# A minibinder for an archaeal tRNA intron endonuclease domain

The surface covered here is the edge of a β-sheet, with the neighbouring loops and helices, on a tRNA intron endonuclease catalytic domain-containing protein from a Micrarchaeota archaeon. A 71-residue minibinder lays its second strand along that edge and its first helix beside it. All structures and binding effects described here are computed, not measured.

Target sequence: MGEKGGGAGNRDLRIEDVHMGKLEGEFFIEDDESKIERLELIGAGVREGEILKLPLIEAAYFEGKGFLGSGKSEGELLELAASSDSLATEKFAVLKHLRDKGYIVRDGEGKSDFMRIYRKGIRIGEDRSESVVKVLREGEKPELAPDLEKAGRMRKALVYAFVGKEGGILFVKAYRVGFD

Starting binder: MRLRALDDNGRVILELDAELVDEDDDEEARKKSKRKLRAMLRRIIAAALELEATAVEADDDSPVPVLSASR

The two are predicted to dock like this:
């Protein structure tokens, strides 16, 4: 076979024609400098030296926008995310909604229950995040006092996002008033 | 919609600003979404009672129940 597979130029893209990052554990790893620079400008992922690490729900979002070129679909990336985070689907819905409205939204790193939200149109490094979001399923009872204490220690507003099975999202911003 | 949780003295101790993101322009889907909103708000009200709140009020004309401690 002197040519690449017979599907070249059709629906099937040849691997040699696409530079793709790698899936490693709970992250998509991007190592193409030009792609890393573009992703950093929109507040995506965390740079570690010469690579950028994207949480899988962030990778799924950018793949669905046609930005990433991961070799996997948005749905496949979400399935991988769900294997390690039982709230991956709900978190993705919240992330997608907010990013589609122009907010920068970052998944929590490792041990945080919160996603971080930045003001609309702000590049990372120009301002600090305004709020943290805790994603819950419809029907879950929030642990309001501990969550308010965590958000208060971070000096961020607390927002709950309750995600229904049919796609609705209820956002609730909660404020503690007064000192007792 | 804004909800306020009050203590025994009628002081506001917590405020909740709620917004339902509803992509539907279908009236039947909107009714279903409102029922879900109310069910979710009841869970938030229950959580507010753990902060020693004894009543919850809505700022709009919403029929969200006001919970009061018995005397």

Every mutation is in the binder. Each trial is made from, and compared with, the incumbent, the best design so far.

## I13→W and L37→R

What happens with tryptophan in the strand and arginine in the helix?

Predicted affinity is about the same, so the incumbent stays. W13 keeps the backbone hydrogen bond to target V177, which needs no particular side chain. R37 gives up leucine's packing on target L170, and binder K32, R43 and A47 also lose contacts. New packing by binder V66 on target V159, F171 and K173 may compensate.

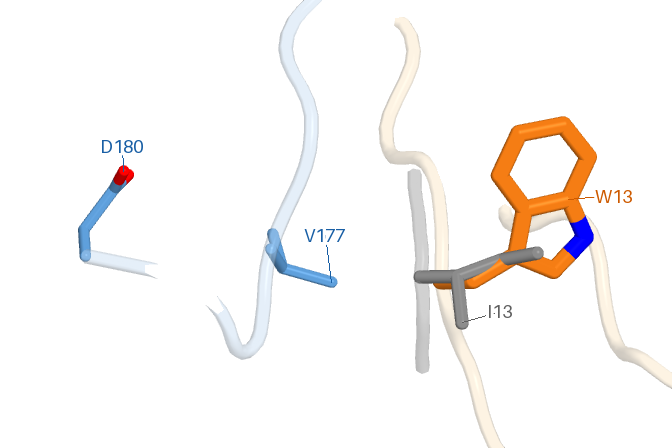
I13→W near target V177 and D180, with the old side chain gray, the new one orange and target residues blue. Here and below, any dashes link polar atoms that lie close in one sampled model; the text counts only contacts that most of the models share.

## K32→S and A46→I

How does the binder respond to these two helix mutations?

The modelled interaction hardly changes, and neither is kept. Serine loses the salt bridge from K32 to target E166, suggesting that this bridge is dispensable. A46 only grazes target K141, and isoleucine finds no lasting contact.

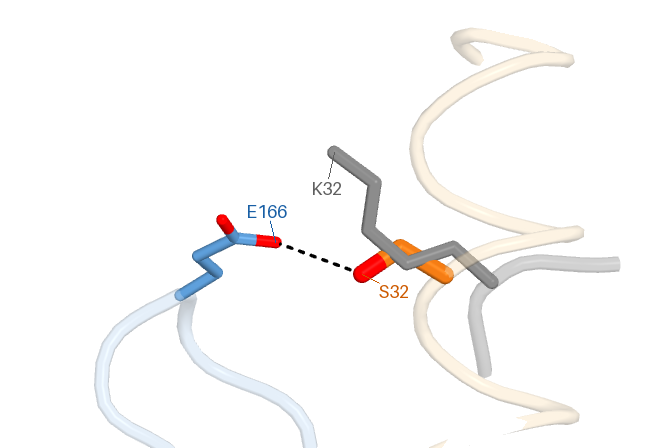
K32→S beside target E166.

## K36→T and L37→I

What do two adjacent β-branched residues do in the helix?

They leave predicted binding much as it was, and the incumbent stands. T36 packs against target E138 as lysine does, while I37 loses touch with target L170. Binder I44 trades target V172 for Y160.

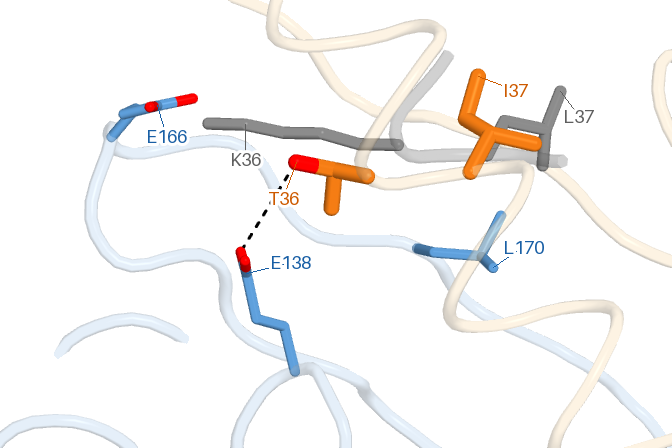
K36→T and L37→I with target E138, E166 and L170.

## V12→Y and L16→V

What follows from enlarging a loop residue and shortening a strand residue?

Predicted binding is weaker, and both mutations are dropped. In the incumbent, V12 rests on target V177, and L16 on target V172 and A174. The variant cannot be placed reliably, so its contacts are unknown. Valine may be too short at 16, or tyrosine too bulky at 12.

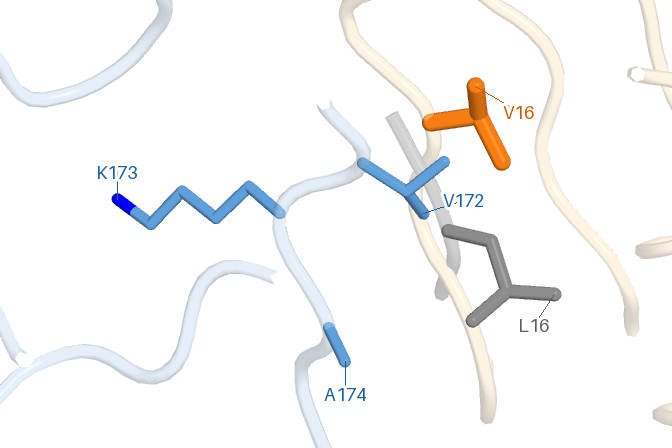
L16→V near target V172, K173 and A174.

## L16→Q and K32→W

How do glutamine in the strand and tryptophan in the helix fare?

Predicted affinity falls and the incumbent stays. Again, the variant's position on the target is uncertain. Since serine is tolerated at 32, losing the E166 salt bridge is an unlikely cause, though tryptophan's bulk could matter. Both replacements of L16 accompany weaker predictions, hinting that target V172 and A174 favor a nonpolar partner with leucine's reach.

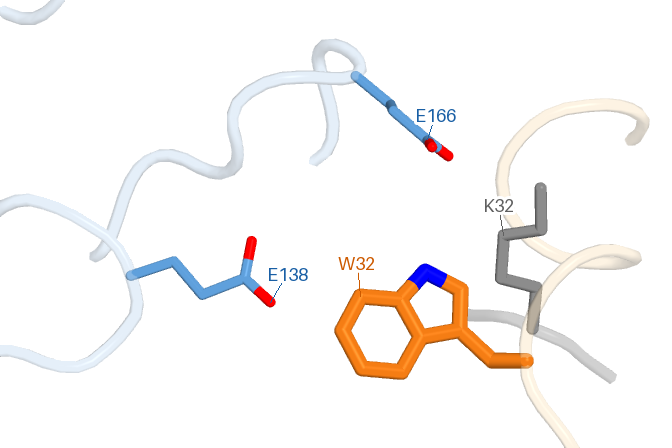
K32→W near target E138 and E166, with the variant laid onto the earlier design's pose.

## R11→K and K32→V

What comes of lysine in the loop and valine in the helix?

Predicted affinity holds about level, so neither is adopted. R11 has no lasting target contact, and K11 merely brushes target G178, F179 and D180. V32 gives up the E166 salt bridge, again at no evident cost.

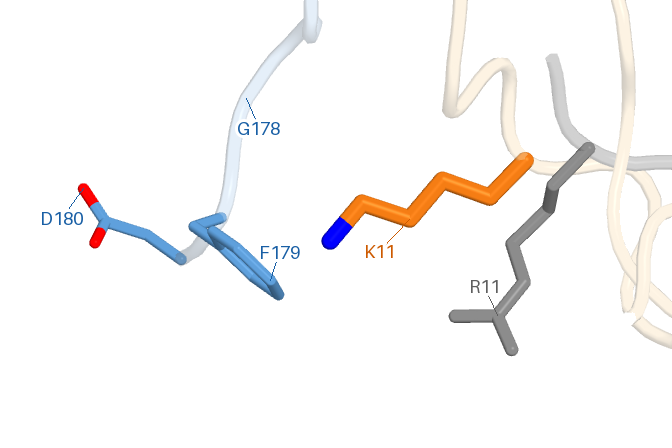
R11→K near target G178, F179 and D180.

## E15→V and S33→I

What is the effect of making a strand residue and a helix residue nonpolar?

The modelled interaction gets stronger, and this variant becomes the incumbent. Like glutamate, V15 makes a backbone hydrogen bond to target Y175 and packs on Y175 and V177. Valine favors strands and may suit those hydrophobic neighbours better. Neither S33 nor I33 holds a steady target contact here. Elsewhere, binder R2 gains a hydrogen bond to Y175, and R43 packs on target K141. Neither mutation can be credited alone.

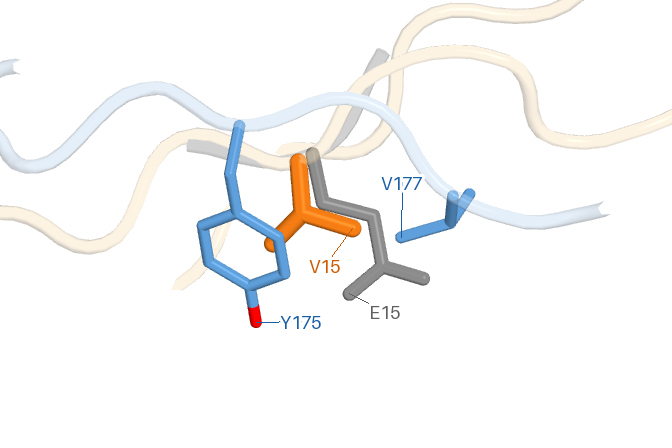
E15→V beside target Y175 and V177.

## D17→E and L37→F

What do a longer acid in the strand and an aromatic ring in the helix bring?

Predicted affinity rises, and both mutations carry forward. E17 keeps the backbone hydrogen bond to target K173 and also hydrogen-bonds to and packs on target Y175, while binder R2 loses its bond there. Where L37 touches target L170, F37 spreads over G168, I169 and L170. Glycine leaves its backbone exposed, which plausibly suits a flat ring. Either mutation, or both, could explain the gain.

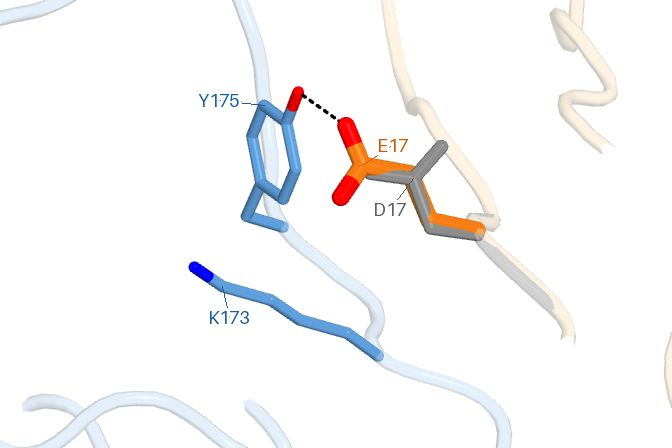
D17→E beside target K173 and Y175.

## L20→F and P65→G

What happens with phenylalanine in the strand and glycine in a loop?

Predicted binding is essentially unchanged, and the incumbent remains. F20 packs on target L170 as leucine does, so the ring finds no new partner. Neither proline nor glycine at 65 engages the target steadily.

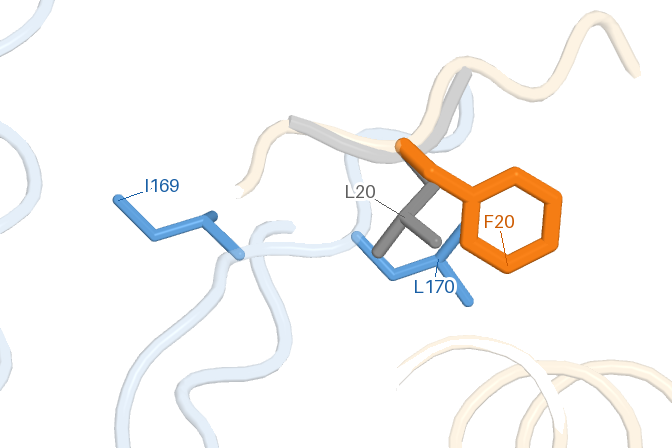
L20→F beside target I169 and L170.

## F37→H and I44→V

How does the helix fare with a polar ring and a shorter branched side chain?

The modelled interaction gets weaker, so both are discarded. H37 still covers target G168, I169 and L170, but may suit that nonpolar patch less well than phenylalanine. I44 packs on target P142, Y160 and V172, whereas V44 touches only F162. A new salt bridge from binder K36 to target E138 does not make up the difference.

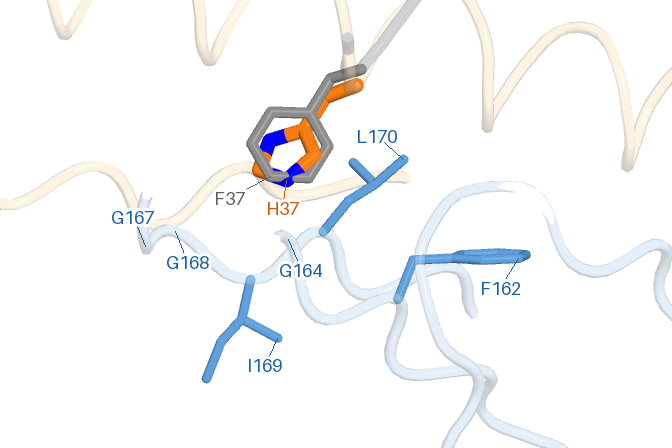
F37→H among target F162, G164 and G167 through L170.

## A29→Q and M40→Q

What results from placing two glutamines in the helix?

Predicted binding is stronger, making this the new incumbent. A29 has no lasting contact, whereas Q29 hydrogen-bonds to the backbone of target E166. M40 packs on target E138 and F162; Q40 packs on F162 and L170 and hydrogen-bonds to the backbone of G139 and E140. Glutamine plausibly fits this boundary because its stem can lie on nonpolar residues while its amide meets the loop. Binder K36 and F37 also gain packing on E138, and R43 forms a salt bridge with it. Each glutamine's share is unresolved.

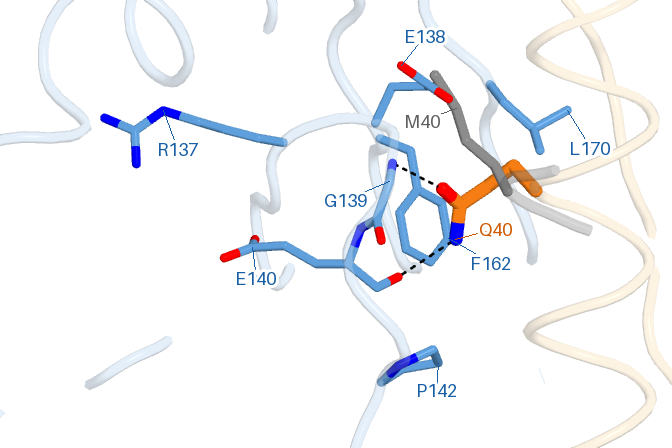
M40→Q among target R137 through E140, P142, F162 and L170.

## K36→R and R43→L

What if one helix position gains an arginine and another loses one?

Predicted affinity stays about the same, and neither mutation is retained. R36 trades lysine's salt bridge with target E166 for one with E138, and hydrogen-bonds to the backbone of G167. L43 loses arginine's E138 bridge but packs on target G139 and K141. Binder A47 gains packing on K141 and P142, while K32 loses its E166 bridge. These exchanges may roughly cancel.

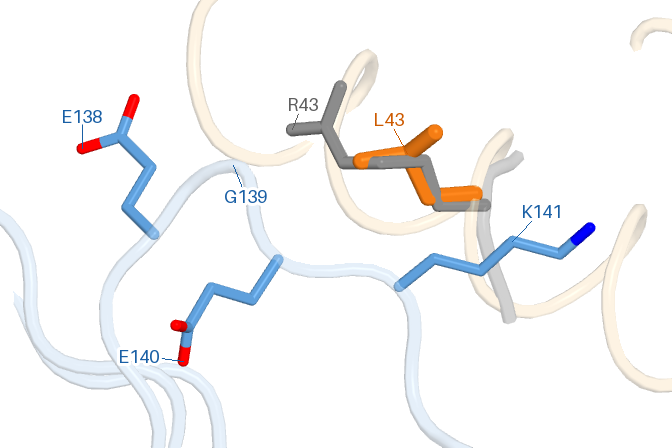
R43→L beside target E138, G139, E140 and K141.

## E19→D and R43→L

How does the same leucine do alongside a shorter acid in the strand?

The modelled interaction is little altered, leaving the incumbent in place. D19 preserves the backbone hydrogen bond to target F171. L43 still packs on target G139, and binder A47 gains contact with K141. With no R36 to replace it, the lost E138 salt bridge appears dispensable.

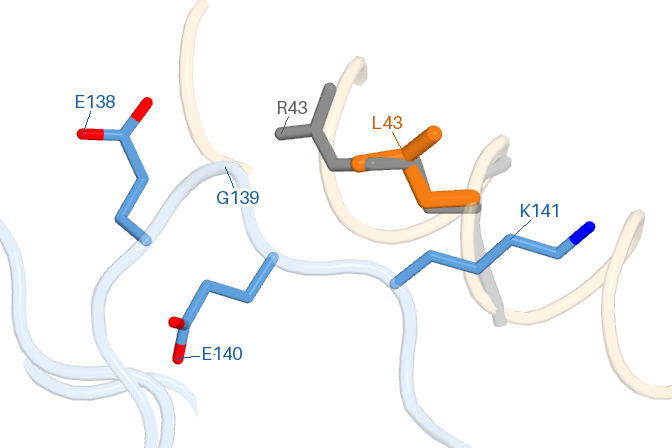
R43→L, from the variant carrying E19→D, near target E138 through K141.

## V12→A and A48→F

What follows from trimming the loop residue and adding a ring to the helix?

Predicted affinity is far lower, and the variant is set aside. A12 keeps only a faint touch on target V177, where valine packs. F48 packs on target L144, which alanine only grazes. Lost packing at 12 or crowding at 48 could be responsible, but the contacts alone do not explain so large a drop.

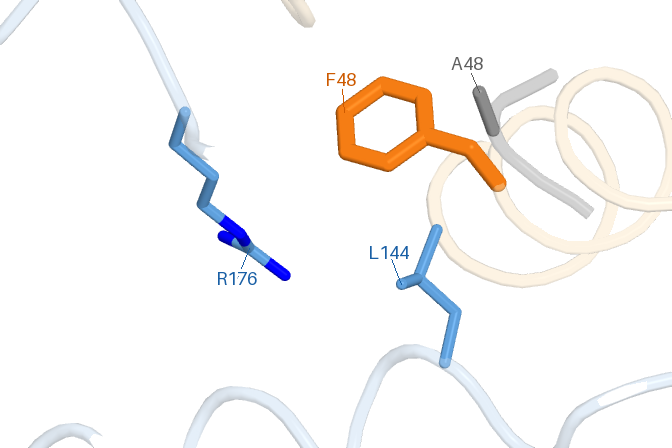
A48→F near target L144 and R176.

## F37→H and A58→V

What does histidine at 37 do when paired with valine in the third strand?

Predicted binding is weaker, so the incumbent is kept. H37 retains target G168, I169 and L170 but loses phenylalanine's contacts with E138 and F162. Binder R43 loses its E138 salt bridge, although K32 and V66 gain packing. Neither residue at 58 contacts the target steadily, and both H37 variants fare worse, which points toward a preference for phenylalanine over histidine.

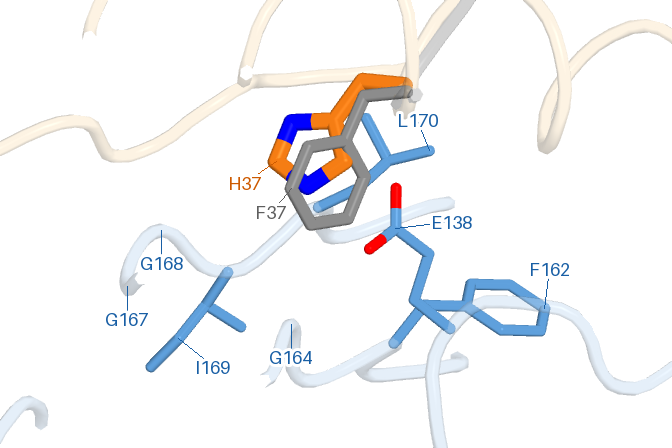
F37→H among target E138, F162, G164 and G167 through L170.

## The resulting design

The best design carries E15→V, D17→E, A29→Q, S33→I, L37→F and M40→Q. Its predicted binding is far stronger than the starting binder's, and its interface is modelled with confidence.

Final binder: MRLRALDDNGRVILVLEAELVDEDDDEEQRKKIKRKFRAQLRRIIAAALELEATAVEADDDSPVPVLSASR

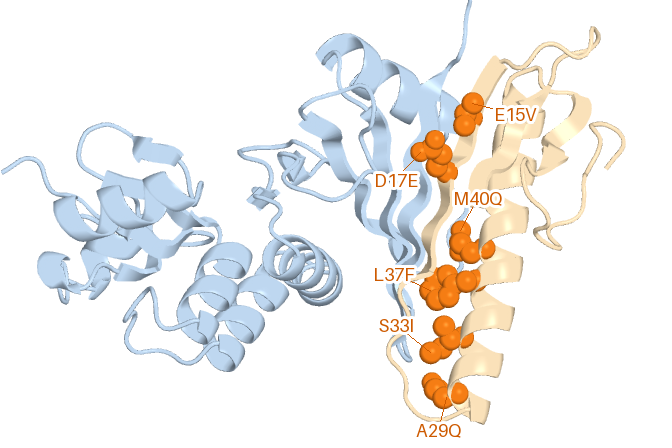
The final complex, with the target pale blue, the binder pale orange and side chains that differ from the start as orange spheres.

## What this target wants

The predictions favor a strand whose backbone at binder positions 13, 15, 17, 19 and 21 pairs with target V177, Y175, K173, F171 and I169. Along it, they favor valine at 15 and glutamate at 17 against Y175, leucine at 16 against V172 and A174, and valine at the preceding loop position 12 against V177.

On the helix, they favor phenylalanine at 37 over target F162 and G168 through L170, isoleucine at 44 against P142, F162 and V172, and glutamines at 29 and 40 that reach loop backbone. I33 comes to rest on target G167 in the final model. The salt bridges from binder 32 and 43 appear optional.

The predictions argue against histidine at 37 and, less firmly, against a shorter or polar residue at 16, alanine or tyrosine at 12, valine at 44, and a large ring at 32 or 48. Because all mutations come in pairs, each single-position preference remains an inference.